An arginine on one of the target's helices stood out at this site, with its charged tip and long aliphatic stem both in contact with the starting antibody. The target was a proteic killer suppression protein from Pseudomonadota, possibly a single domain of it, and the binder was an Fv.

Target sequence: MIVSFRHKGLEILYRTGSARGVQAAHASKLNRILAALDAAATATELNQPGYKLHPLKGGLRGHWSVWVSGNWRVTFRFVGADVELVDYQHYH

Starting design: VH: QVQLVQSGAEVKKPGASVKVSCKASGYTFDILHIHWVRQAPGQRLEWMGWINTLFGVTKYSQKFQGRVTITRDTSASTAYMELSSLRSEDTAVYYCAGTGYNRELGRALGYWGQGTLVTVSS VL: DIQMTQSPSTLSASVGDRVTITCRASQSISSRLAWYQQKPGKAPKLLIYDASSLQSGVPSRFSGSGSGTEFTLTISSLQPDDFATYYCQQVRSSPHTFGQGTKVEIK

Predicted complex (target, then binder):
């Protein structure tokens, strides 16, 4: 279950359905990622075609990434069955 | 508005299987999570399992593991619950329920089907 | 599995009474608890989610409180429409277990 966010626009989408803080073209896939994270017990449940699940290194060690579109990702960390620090970010 | 409409009542003999359908409307099915809950006459609500309709990932109560199968057909916006090796104590009303789009509800079940009575008798 | 224990199992009350139903979890569920109302022959209806948040369309005489292992549903002034069976459900971890129910009857 998702318990915290780093990205305020994504948190607004999660709590209210408003896409005002995210790219409109991403809103459908972001909603699907959020629904999956909220129900998931482990990160591997997001290992699906088109999601490009992979673990992160360095400062985000222990976090995972899933692909949204282009250079955009959703990143997160599992603690038990909870999902923390959900973020929506652009990579170079 | 989300609506969950279930298939009709069924009468089965011991040892048979039953498959109950749950058709969702009002929202995109691929972001609904469908739970199955049963209630024997005069008894408590009993959680059986659920499916993530986007990925088809399921979780079952250990009590029903090996006898219950939850599936979905995204093109028909329908979830299914199949219970095998039926016994008389499986006589119950079977509900499908969902959280819908509103993630403010957490995992609480805001939407319920009308229920499907399954009677197991010889 | 997290076990949910409701008390009382049956409660007799009059219209206008303050009604309190308790629910205890066998281990901490944080605030991950829902309350439902069920009338005979009907599907359950969600009243309270996240322990204390009122579902849309539910009268304000219903309230929920608690966290951790102890939770309370309160009806501040019982109405004729409130005679029903009430269930708590933990939604912290699978299986999402229900309490055994509390039947609220006319005294």
């Amino acid at each position: 279950m998702i318990v915290s966010f780093r990205h305020k626009g994504l948190e607004i989408l999660y709590r209210t359905g408003s896409a005002r803080g995210v790219q409109a073209a991403h809103a459908s896939k972001l909603n699907r990622i959020l629904a999956a994270l909220d129900a998931a017990a482990t990160a591997t449940e997001l290992n699906q075609p088109g999601y490009k699940l992979h673990p992160l290194k360095g400062g985000l060690r222990g976090h995972w990434s899933v692909w949204v579109s282009g250079n955009w990702r959703v990143t997160f960390r599992f603690v038990g069955a909870d999902v923390e620090l959900v973020d929506y970010q652009h990579y170079h | 508005q989300v609506q969950l409409v279930q298939s009709g009542a069924e009468v089965k003999k011991p040892g048979a299987s039953v498959k109950v359908s749950c058709k969702a409307s009002g929202y995109t099915f691929d972001i609904l999570h469908i739970h199955w809950v049963r209630q024997a006459p005069g008894q408590r609500l009993e959680w059986m399992g659920w499916i993530n309709t986007l990925f088809g990932v399921t979780k079952y109560s250990q009590k029903f593991q090996g006898r219950v199968t939850i599936t979905r057909d995204t093109s028909a916006s329908t979830a299914y619950m199949e219970l095998s090796s039926l016994r008389s104590e499986d006589t119950a009303v079977y509900y499908c329920a969902g959280t819908g789009y509103n993630r403010e509800l957490g995992r609480a079940l805001g939407y319920w089907g009308q229920g499907t009575l399954v009677t197991v008798s010889s | 599995d997290i076990q949910m224990t409701q008390s009382p199992s049956t409660l007799s009350a009059s219209v206008g009474d303050r009604v309190t139903i308790t629910c205890r979890a066998s281990q901490s569920i944080s605030s991950r608890l829902a309350w439902y109302q069920q009338k005979p022959g009907k599907a359950p209806k969600l009243l309270i989610y996240d322990a204390s948040s009122l579902q849309s369309g539910v009268p304000s005489r219903f309230s929920g409180s608690g966290s951790g292992t102890e939770f309370t549903l309160t009806i501040s002034s019982l109405q004729p429409d409130d005679f029903a069976t009430y269930y708590c459900q933990q939604v912290r971890s699978s299986p999402h277990t229900f309490g055994q129910g509390t039947k609220v009857e006319i005294k």

All structures and outcomes here came from computer prediction, with no binding ever measured. Numbering runs sequentially along each chain. Binder residues are labelled VH or VL, and unlabelled residues, such as that arginine, Arg32, belong to the target. Each round mutated the best design so far and was compared with it.

## Round 1: VH position 55

VH Phe55→Gly removed a CDR-H2 ring that lay against the target's Ala36, Leu46, Gln48 and Tyr51. Once this mutation was made, the predicted interaction was undermined. The variant had no reliable docked position. Glycine has no side chain, so it probably left this partly hydrophobic patch uncovered.

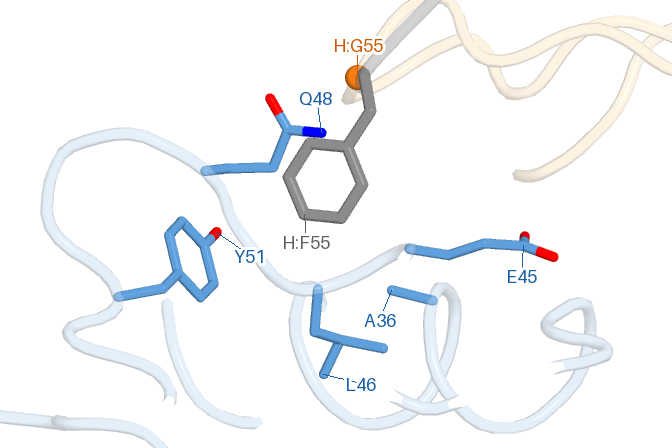
VH Phe55→Gly overlaid on the earlier pose near Ala36, Leu46, Gln48 and Tyr51, with the old side chain gray, the new residue orange and target residues blue. Only one of the repeated predictions is pictured each time, with dashes for its possible hydrogen bonds; the text follows the consensus of the predictions, so the two can differ.

## Round 2: VH position 31

VH Ile31→Val shortened a CDR-H1 side chain resting against the target's Arg32. The result was likely a poorer binder, and it could not be placed with confidence. Valine, one carbon smaller, may have fallen short of the arginine's stem.

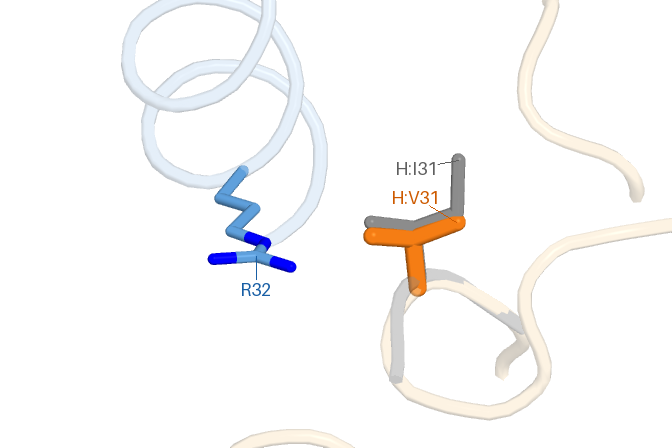
VH Ile31→Val overlaid on the earlier pose beside target Arg32.

## Round 3: VH position 59

VH Lys59→Asp reversed the charge of a CDR-H2 residue that formed a salt bridge with Glu45 and a hydrogen bond to the Ala39 backbone. With aspartate introduced, binding was expected to weaken. No dependable complex emerged. Aspartate would plausibly repel Glu45, and it cannot donate a hydrogen bond to a backbone carbonyl.

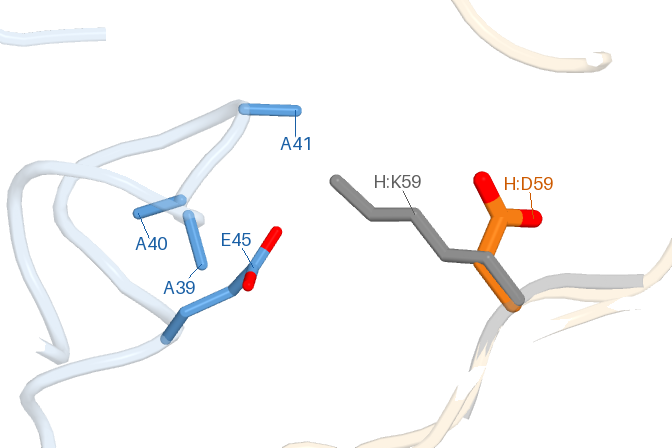
VH Lys59→Asp overlaid on the earlier pose near target Ala39 and Glu45.

## Round 4: VH position 107

VH Arg107→Lys kept the charge of a CDR-H3 residue that leaned on Met1 and hydrogen-bonded to the Asp38 backbone. Once the swap was made, the modelled interaction suffered, and the docking became uncertain. In these surroundings, lysine's small amino group may have been a poor substitute for the broad guanidinium.

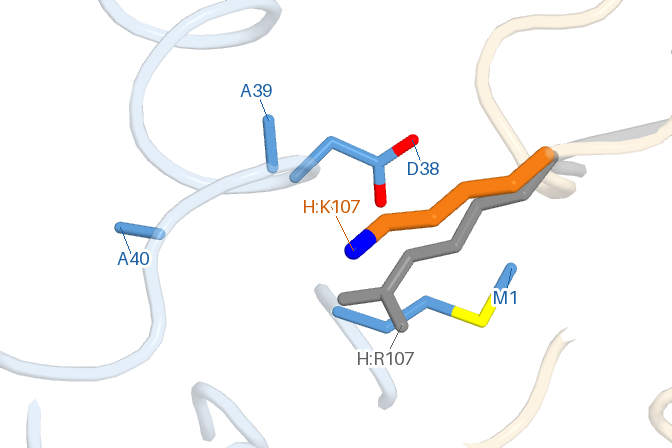
VH Arg107→Lys overlaid on the earlier pose near target Met1 and Asp38.

## Round 5: VH positions 31 and 33, VL position 32

VH Ile31→Leu, VH His33→Ile and VL Arg32→Tyr came together. VH Ile31 had touched the target's Arg32, and VL Arg32 its Met1, while VH His33 contacted Ala35 and Ala39 and hydrogen-bonded to the Ala35 backbone. This was likely a poorer binder, with no trustworthy pose. Isoleucine cannot make the histidine's hydrogen bond, but the blame could not be assigned to any one mutation.

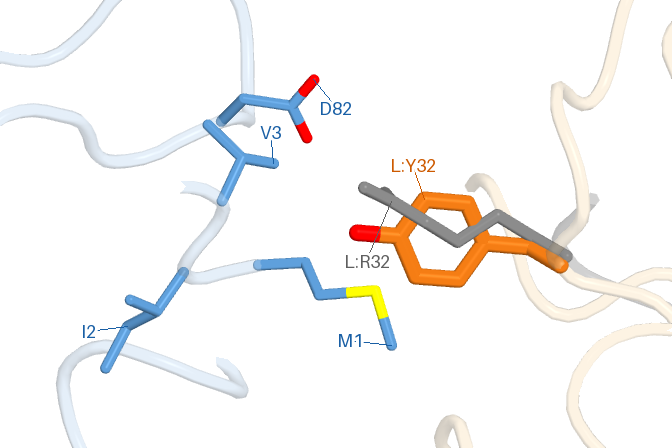
VL Arg32→Tyr overlaid on the earlier pose near target Met1, Ile2, Val3 and Asp82.

## Round 6: VH positions 103 and 107

VH Arg103→Leu replaced a CDR-H3 residue that lay against Tyr14 and hydrogen-bonded to Asn31. It was paired with VH Arg107→Lys, at the contact with Met1 and Asp38. With both introduced, binding was predicted to weaken, and the complex was poorly defined. The lysine alone had already been unfavorable, so this said little about the leucine.

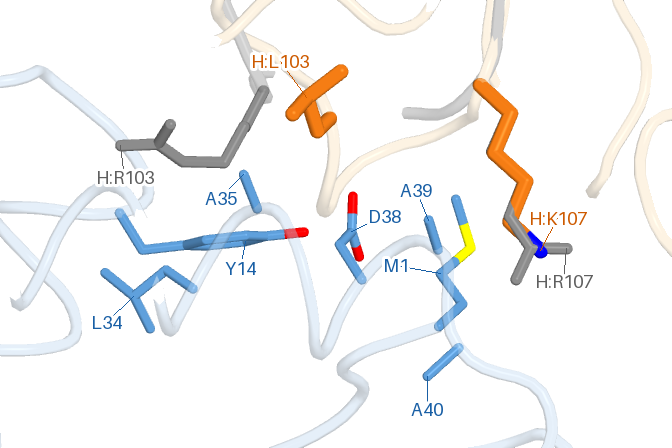
VH Arg103→Leu and VH Arg107→Lys overlaid on the earlier pose near target Met1, Tyr14 and Asp38.

## Round 7: VH positions 50, 55 and 59

VH Trp50→Tyr, VH Phe55→Met and VH Lys59→Phe remodelled CDR-H2. The tryptophan had covered Ala39, the phenylalanine had occupied the patch by Ala36 and Tyr51, and the lysine had paired with Glu45. Once these were made, the computed interaction was undermined. No convincing pose remained. Lost aromatic surface and the missing charge pair were both plausible causes.

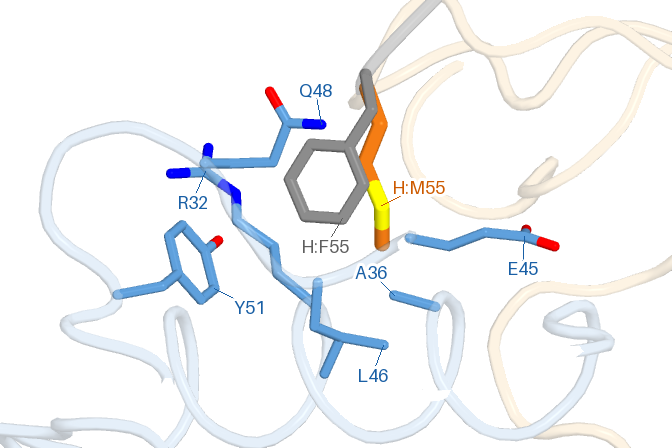
VH Phe55→Met overlaid on the earlier pose near target Ala36, Leu46, Gln48 and Tyr51.

## Round 8: VH position 106

VH Gly106→Ser added a small side chain to CDR-H3 where the loop just grazed Asp38. The variant was likely a poorer binder, and its placement was unreliable. So faint a contact did not explain this, though the loop may have needed glycine's backbone freedom.

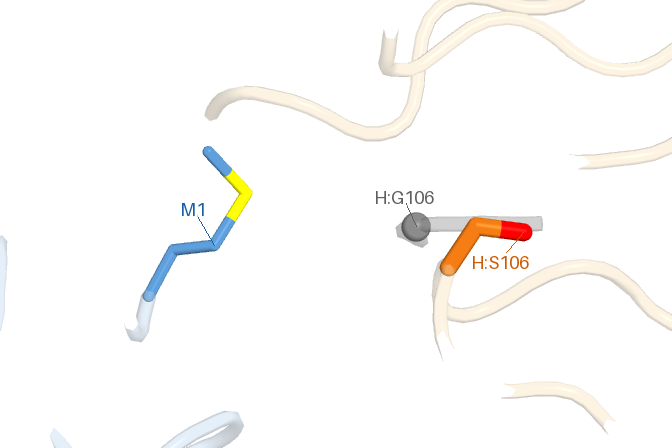
VH Gly106→Ser, with target Met1.

## Round 9: VH position 101

VH Tyr101→Ile changed a CDR-H3 residue with no consistent target contact. With isoleucine introduced, binding was predicted to improve. The new side chain had no lasting contact either, but VH Ile31 now reached Ala35, and the backbone of VH Arg103 hydrogen-bonded to Tyr14. Removing the bulky ring perhaps let the loops settle closer. The mutation was kept.

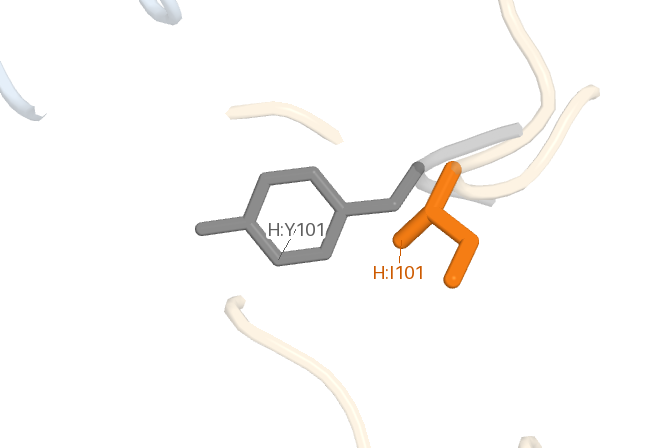
VH Tyr101→Ile, with no target residue close enough to draw.

## Round 10: VH positions 28, 57 and 107

VH Thr28→Asn, VH Val57→Phe and VH Arg107→Lys were combined. The threonine had brushed the target's Arg32, the valine had skimmed Glu45 and Gln48, and the arginine had rested on Met1. Once all were made, the predicted interaction was severely undermined, leaving no credible pose. The new ring might have been too large, but the lysine had also fared poorly before, and the effects could not be separated.

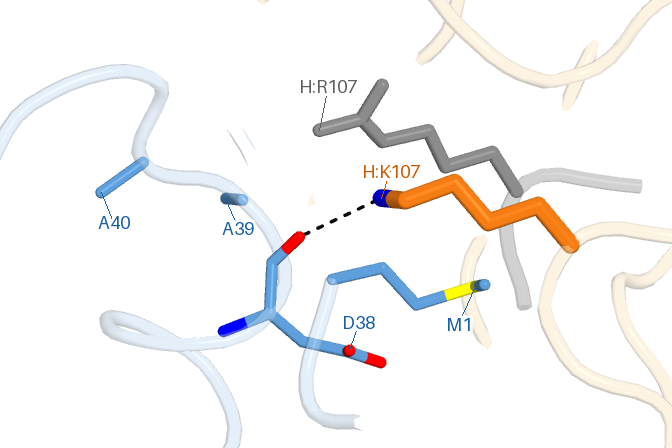
VH Arg107→Lys near target Met1 and Asp38.

## Round 11: VH position 31

VH Ile31→Leu, now alone, reshaped a side chain that touched the target's Arg32 and Ala35. This was likely a better binder. Leucine stayed against Arg32 and traded Ala35 for Asn31, while VH Asp30 lost its packing against Arg32 but retained a salt bridge. Leucine branches farther from the backbone than isoleucine or valine, which may have suited this helix face. It was carried forward.

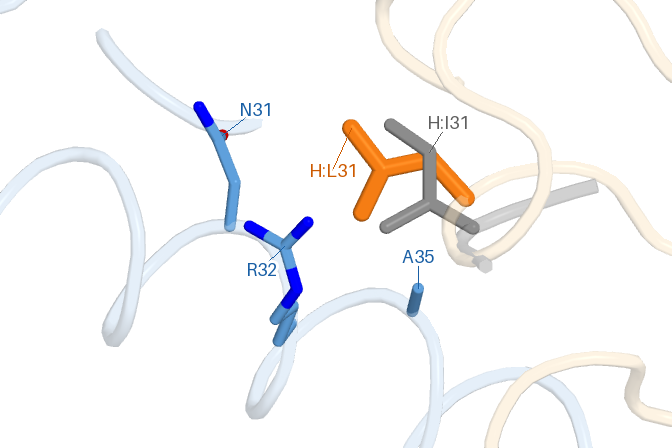
VH Ile31→Leu beside target Asn31, Arg32 and Ala35.

## Round 12: VH position 103, VL position 32

VH Arg103→Leu and VL Arg32→Tyr removed arginines that lay, respectively, against Tyr14 and Ala35 and against Met1. With the pair introduced, binding was expected to improve, and both were kept.

The new side chains made only glancing contact, leucine with Arg15 and tyrosine with Ile2 and Val3, and VH His33 came away from Ala39. However, VH Ile101 now nestled against Tyr14, Asn31 and Ala35. It seemed to inherit the spot vacated by VH Arg103, a largely nonpolar surface suited to isoleucine, although neither mutation was tested alone.

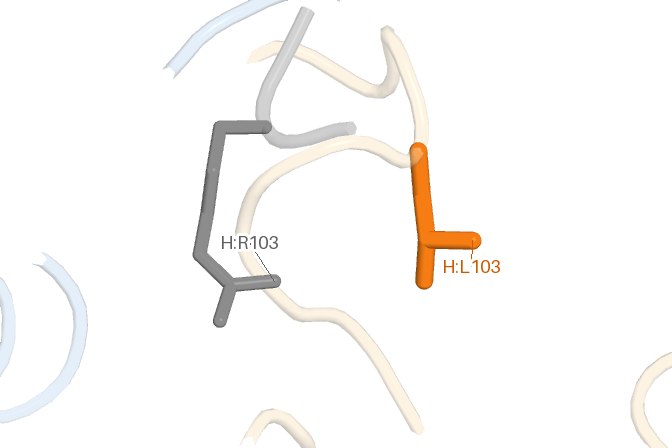
VH Arg103→Leu, with the old binder overlaid on the new pose and no target residue close enough to draw.

## Round 13: VH positions 33, 104 and 107

VH His33→Gln, VH Glu104→Gly and VH Arg107→Lys altered residues that, in turn, touched Ala35, shared a backbone-to-backbone hydrogen bond with Arg15, and rested on Met1. Once these were made, the predicted interaction was about preserved, and the set was not adopted.

Glutamine only skimmed Asp38, and glycine retained the backbone bond, which needs no side chain. Lysine stayed on Met1 and added a salt bridge to Asp38. Gains and losses may have cancelled.

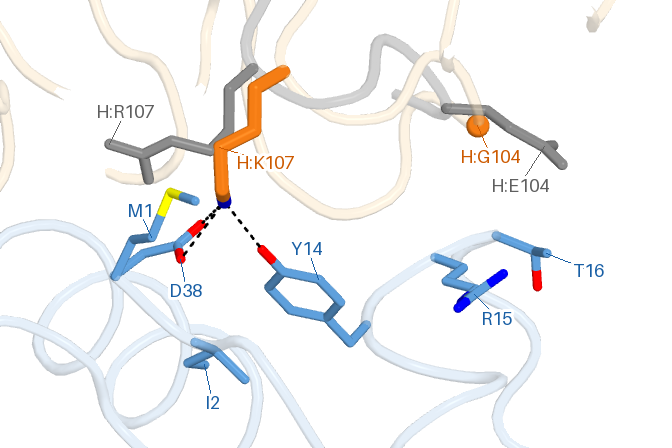
VH Arg107→Lys and VH Glu104→Gly near target Met1, Arg15 and Asp38.

## Round 14: VH positions 55 and 102

VH Phe55→Tyr added a hydroxyl to the ring lying against Ala36, Gln48 and Tyr51. VH Asn102→Ala trimmed a CDR-H3 residue that touched Gly17 and hydrogen-bonded to Asn31 and the backbones of Leu13 and Tyr14. The variant was likely a far poorer binder, and could not be docked reliably. Alanine lacks the amide that served this network, and the hydroxyl may have crowded its patch. Either could have been responsible.

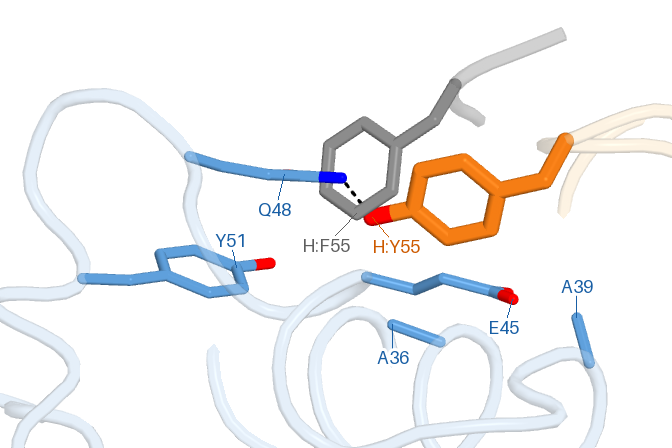
VH Phe55→Tyr near target Ala36, Gln48 and Tyr51.

## Round 15: VH positions 30 and 54

VH Asp30→Tyr and VH Leu54→Phe both concerned the target's Arg32, which formed a salt bridge with the aspartate and lay against the leucine. With these rings introduced, binding was predicted to weaken sharply.

The binder shifted, leaving the tyrosine faintly touching Arg15 and the phenylalanine against Gly17. VH His33 left Ala35, VH Ile101 left Asn31, and VH Asn102 lost a hydrogen bond to the Tyr14 backbone. The original pair had probably helped fix the binder's position.

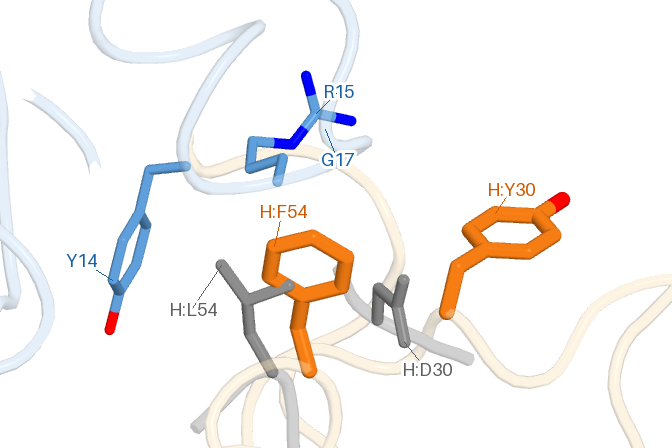
VH Leu54→Phe and VH Asp30→Tyr near target Tyr14, Arg15 and Gly17, with the old binder overlaid on the new pose.

## Round 16: VH positions 33, 57 and 107

VH His33→Gln, VH Val57→Leu and VH Arg107→Lys changed residues that touched Ala35, grazed Glu45 and rested on Met1, respectively. Once these were made, the modelled interaction was strengthened, and all were kept.

Glutamine lightly touched Asp38 and Ala39, while leucine settled against Ala39 and Glu45. Lysine held Met1, formed a salt bridge with Asp38, and hydrogen-bonded to Tyr14 and the Ile2 backbone. VL Arg92 also gained contact with Met1. Compared with round 13, the advantage could have come from leucine's reach, from retaining VH Glu104, or both. The lysine's value apparently depended on its surroundings, given round 4.

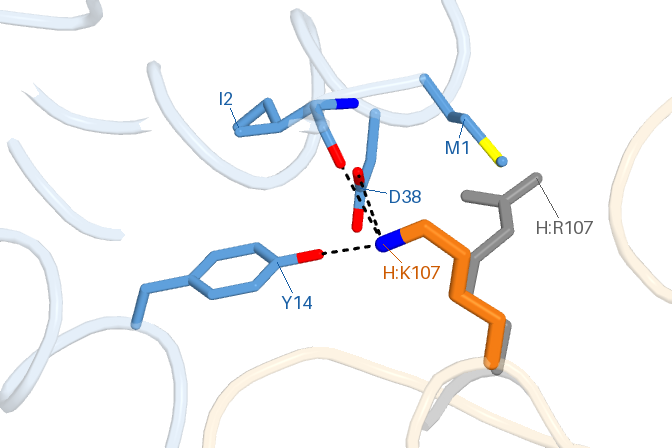
VH Arg107→Lys among target Met1, Ile2, Tyr14 and Asp38.

## Round 17: VH position 101

VH Ile101→Phe enlarged the side chain now seated among Tyr14, Asn31, Leu34 and Ala35. This was likely a much poorer binder. The ring retained only Asn31, and although VH Leu57 picked up Ala40, VH Asn102 lost its hydrogen bonds to the Leu13 and Tyr14 backbones. Like the original tyrosine, phenylalanine seemed too bulky here, probably displacing its neighbor.

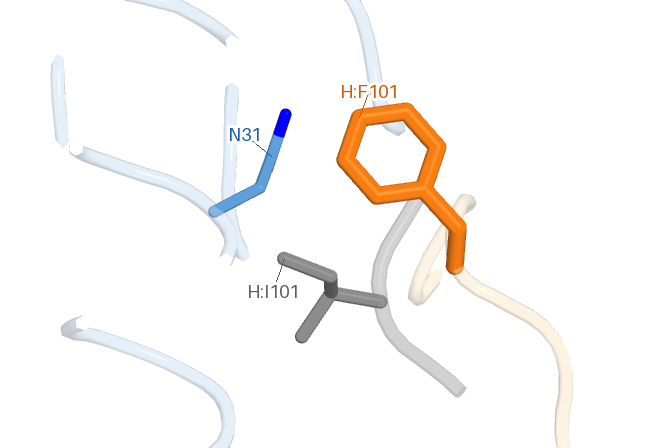
VH Ile101→Phe beside target Asn31, with the old binder overlaid on the new pose.

## Round 18: VH position 52

VH Asn52→Leu replaced a polar CDR-H2 residue lying against Ala39. With leucine introduced, binding was expected to stay about the same. It kept Ala39 and also reached Ala35, but the extra nonpolar contact brought no clear predicted benefit, and the asparagine stayed.

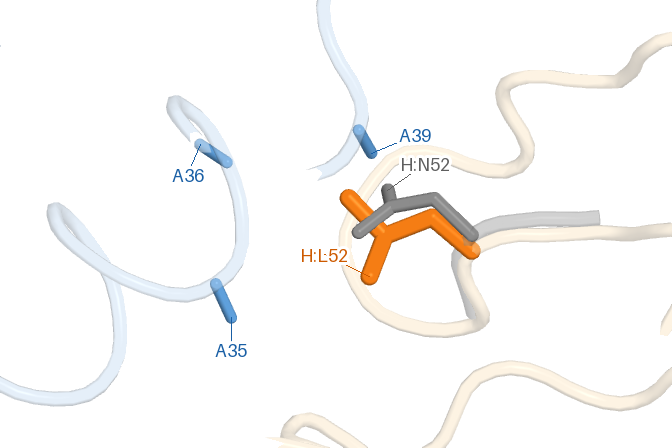
VH Asn52→Leu near target Ala35, Ala36 and Ala39.

## What the predictions favored

The best design overall came from round 16. It carried VH Ile31→Leu, VH His33→Gln, VH Val57→Leu, VH Tyr101→Ile, VH Arg103→Leu, VH Arg107→Lys and VL Arg32→Tyr. It was predicted to bind far better than the start, with a confidently modelled interface.

Final design: VH: QVQLVQSGAEVKKPGASVKVSCKASGYTFDLLQIHWVRQAPGQRLEWMGWINTLFGLTKYSQKFQGRVTITRDTSASTAYMELSSLRSEDTAVYYCAGTGINLELGKALGYWGQGTLVTVSS VL: DIQMTQSPSTLSASVGDRVTITCRASQSISSYLAWYQQKPGKAPKLLIYDASSLQSGVPSRFSGSGSGTEFTLTISSLQPDDFATYYCQQVRSSPHTFGQGTKVEIK

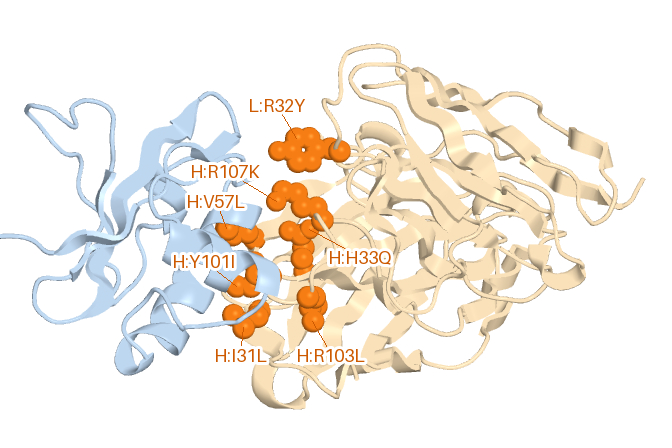
The whole final complex, with the target pale blue, the binder pale orange and side chains that differ from the start as orange spheres.

Along the target's helix from Asn31 to Ala39, the predictions favored well-fitted nonpolar side chains. These were leucine at VH 31, isoleucine at VH 101, and phenylalanine at VH 55, which also reached Gln48 and Tyr51. The target's Arg32 was served by an acid at VH 30 and a leucine at VH 54, while VH Trp50 and VH Leu57 covered Ala39.

The polar edges called for matching partners. VH Asn102 bonded to the backbone at Leu13 and Tyr14, VH Glu104 paired with Arg15, and VL Arg92 paired with Asp82. VH Lys107 suited the region between Met1 and Asp38, but only after other positions had changed. Several of these preferences rested on modelled contacts or combined mutations, so they were less certain than those at VH 31 and VH 101.

The predictions argued against rings at VH 101, valine at VH 31, glycine at VH 55, aspartate at VH 59 and serine at VH 106. They also disfavored replacing VH Asp30 and VH Leu54 together with aromatics, or changing VH Phe55 and VH Asn102 together to tyrosine and alanine. On this target, they favored a close fit over added bulk.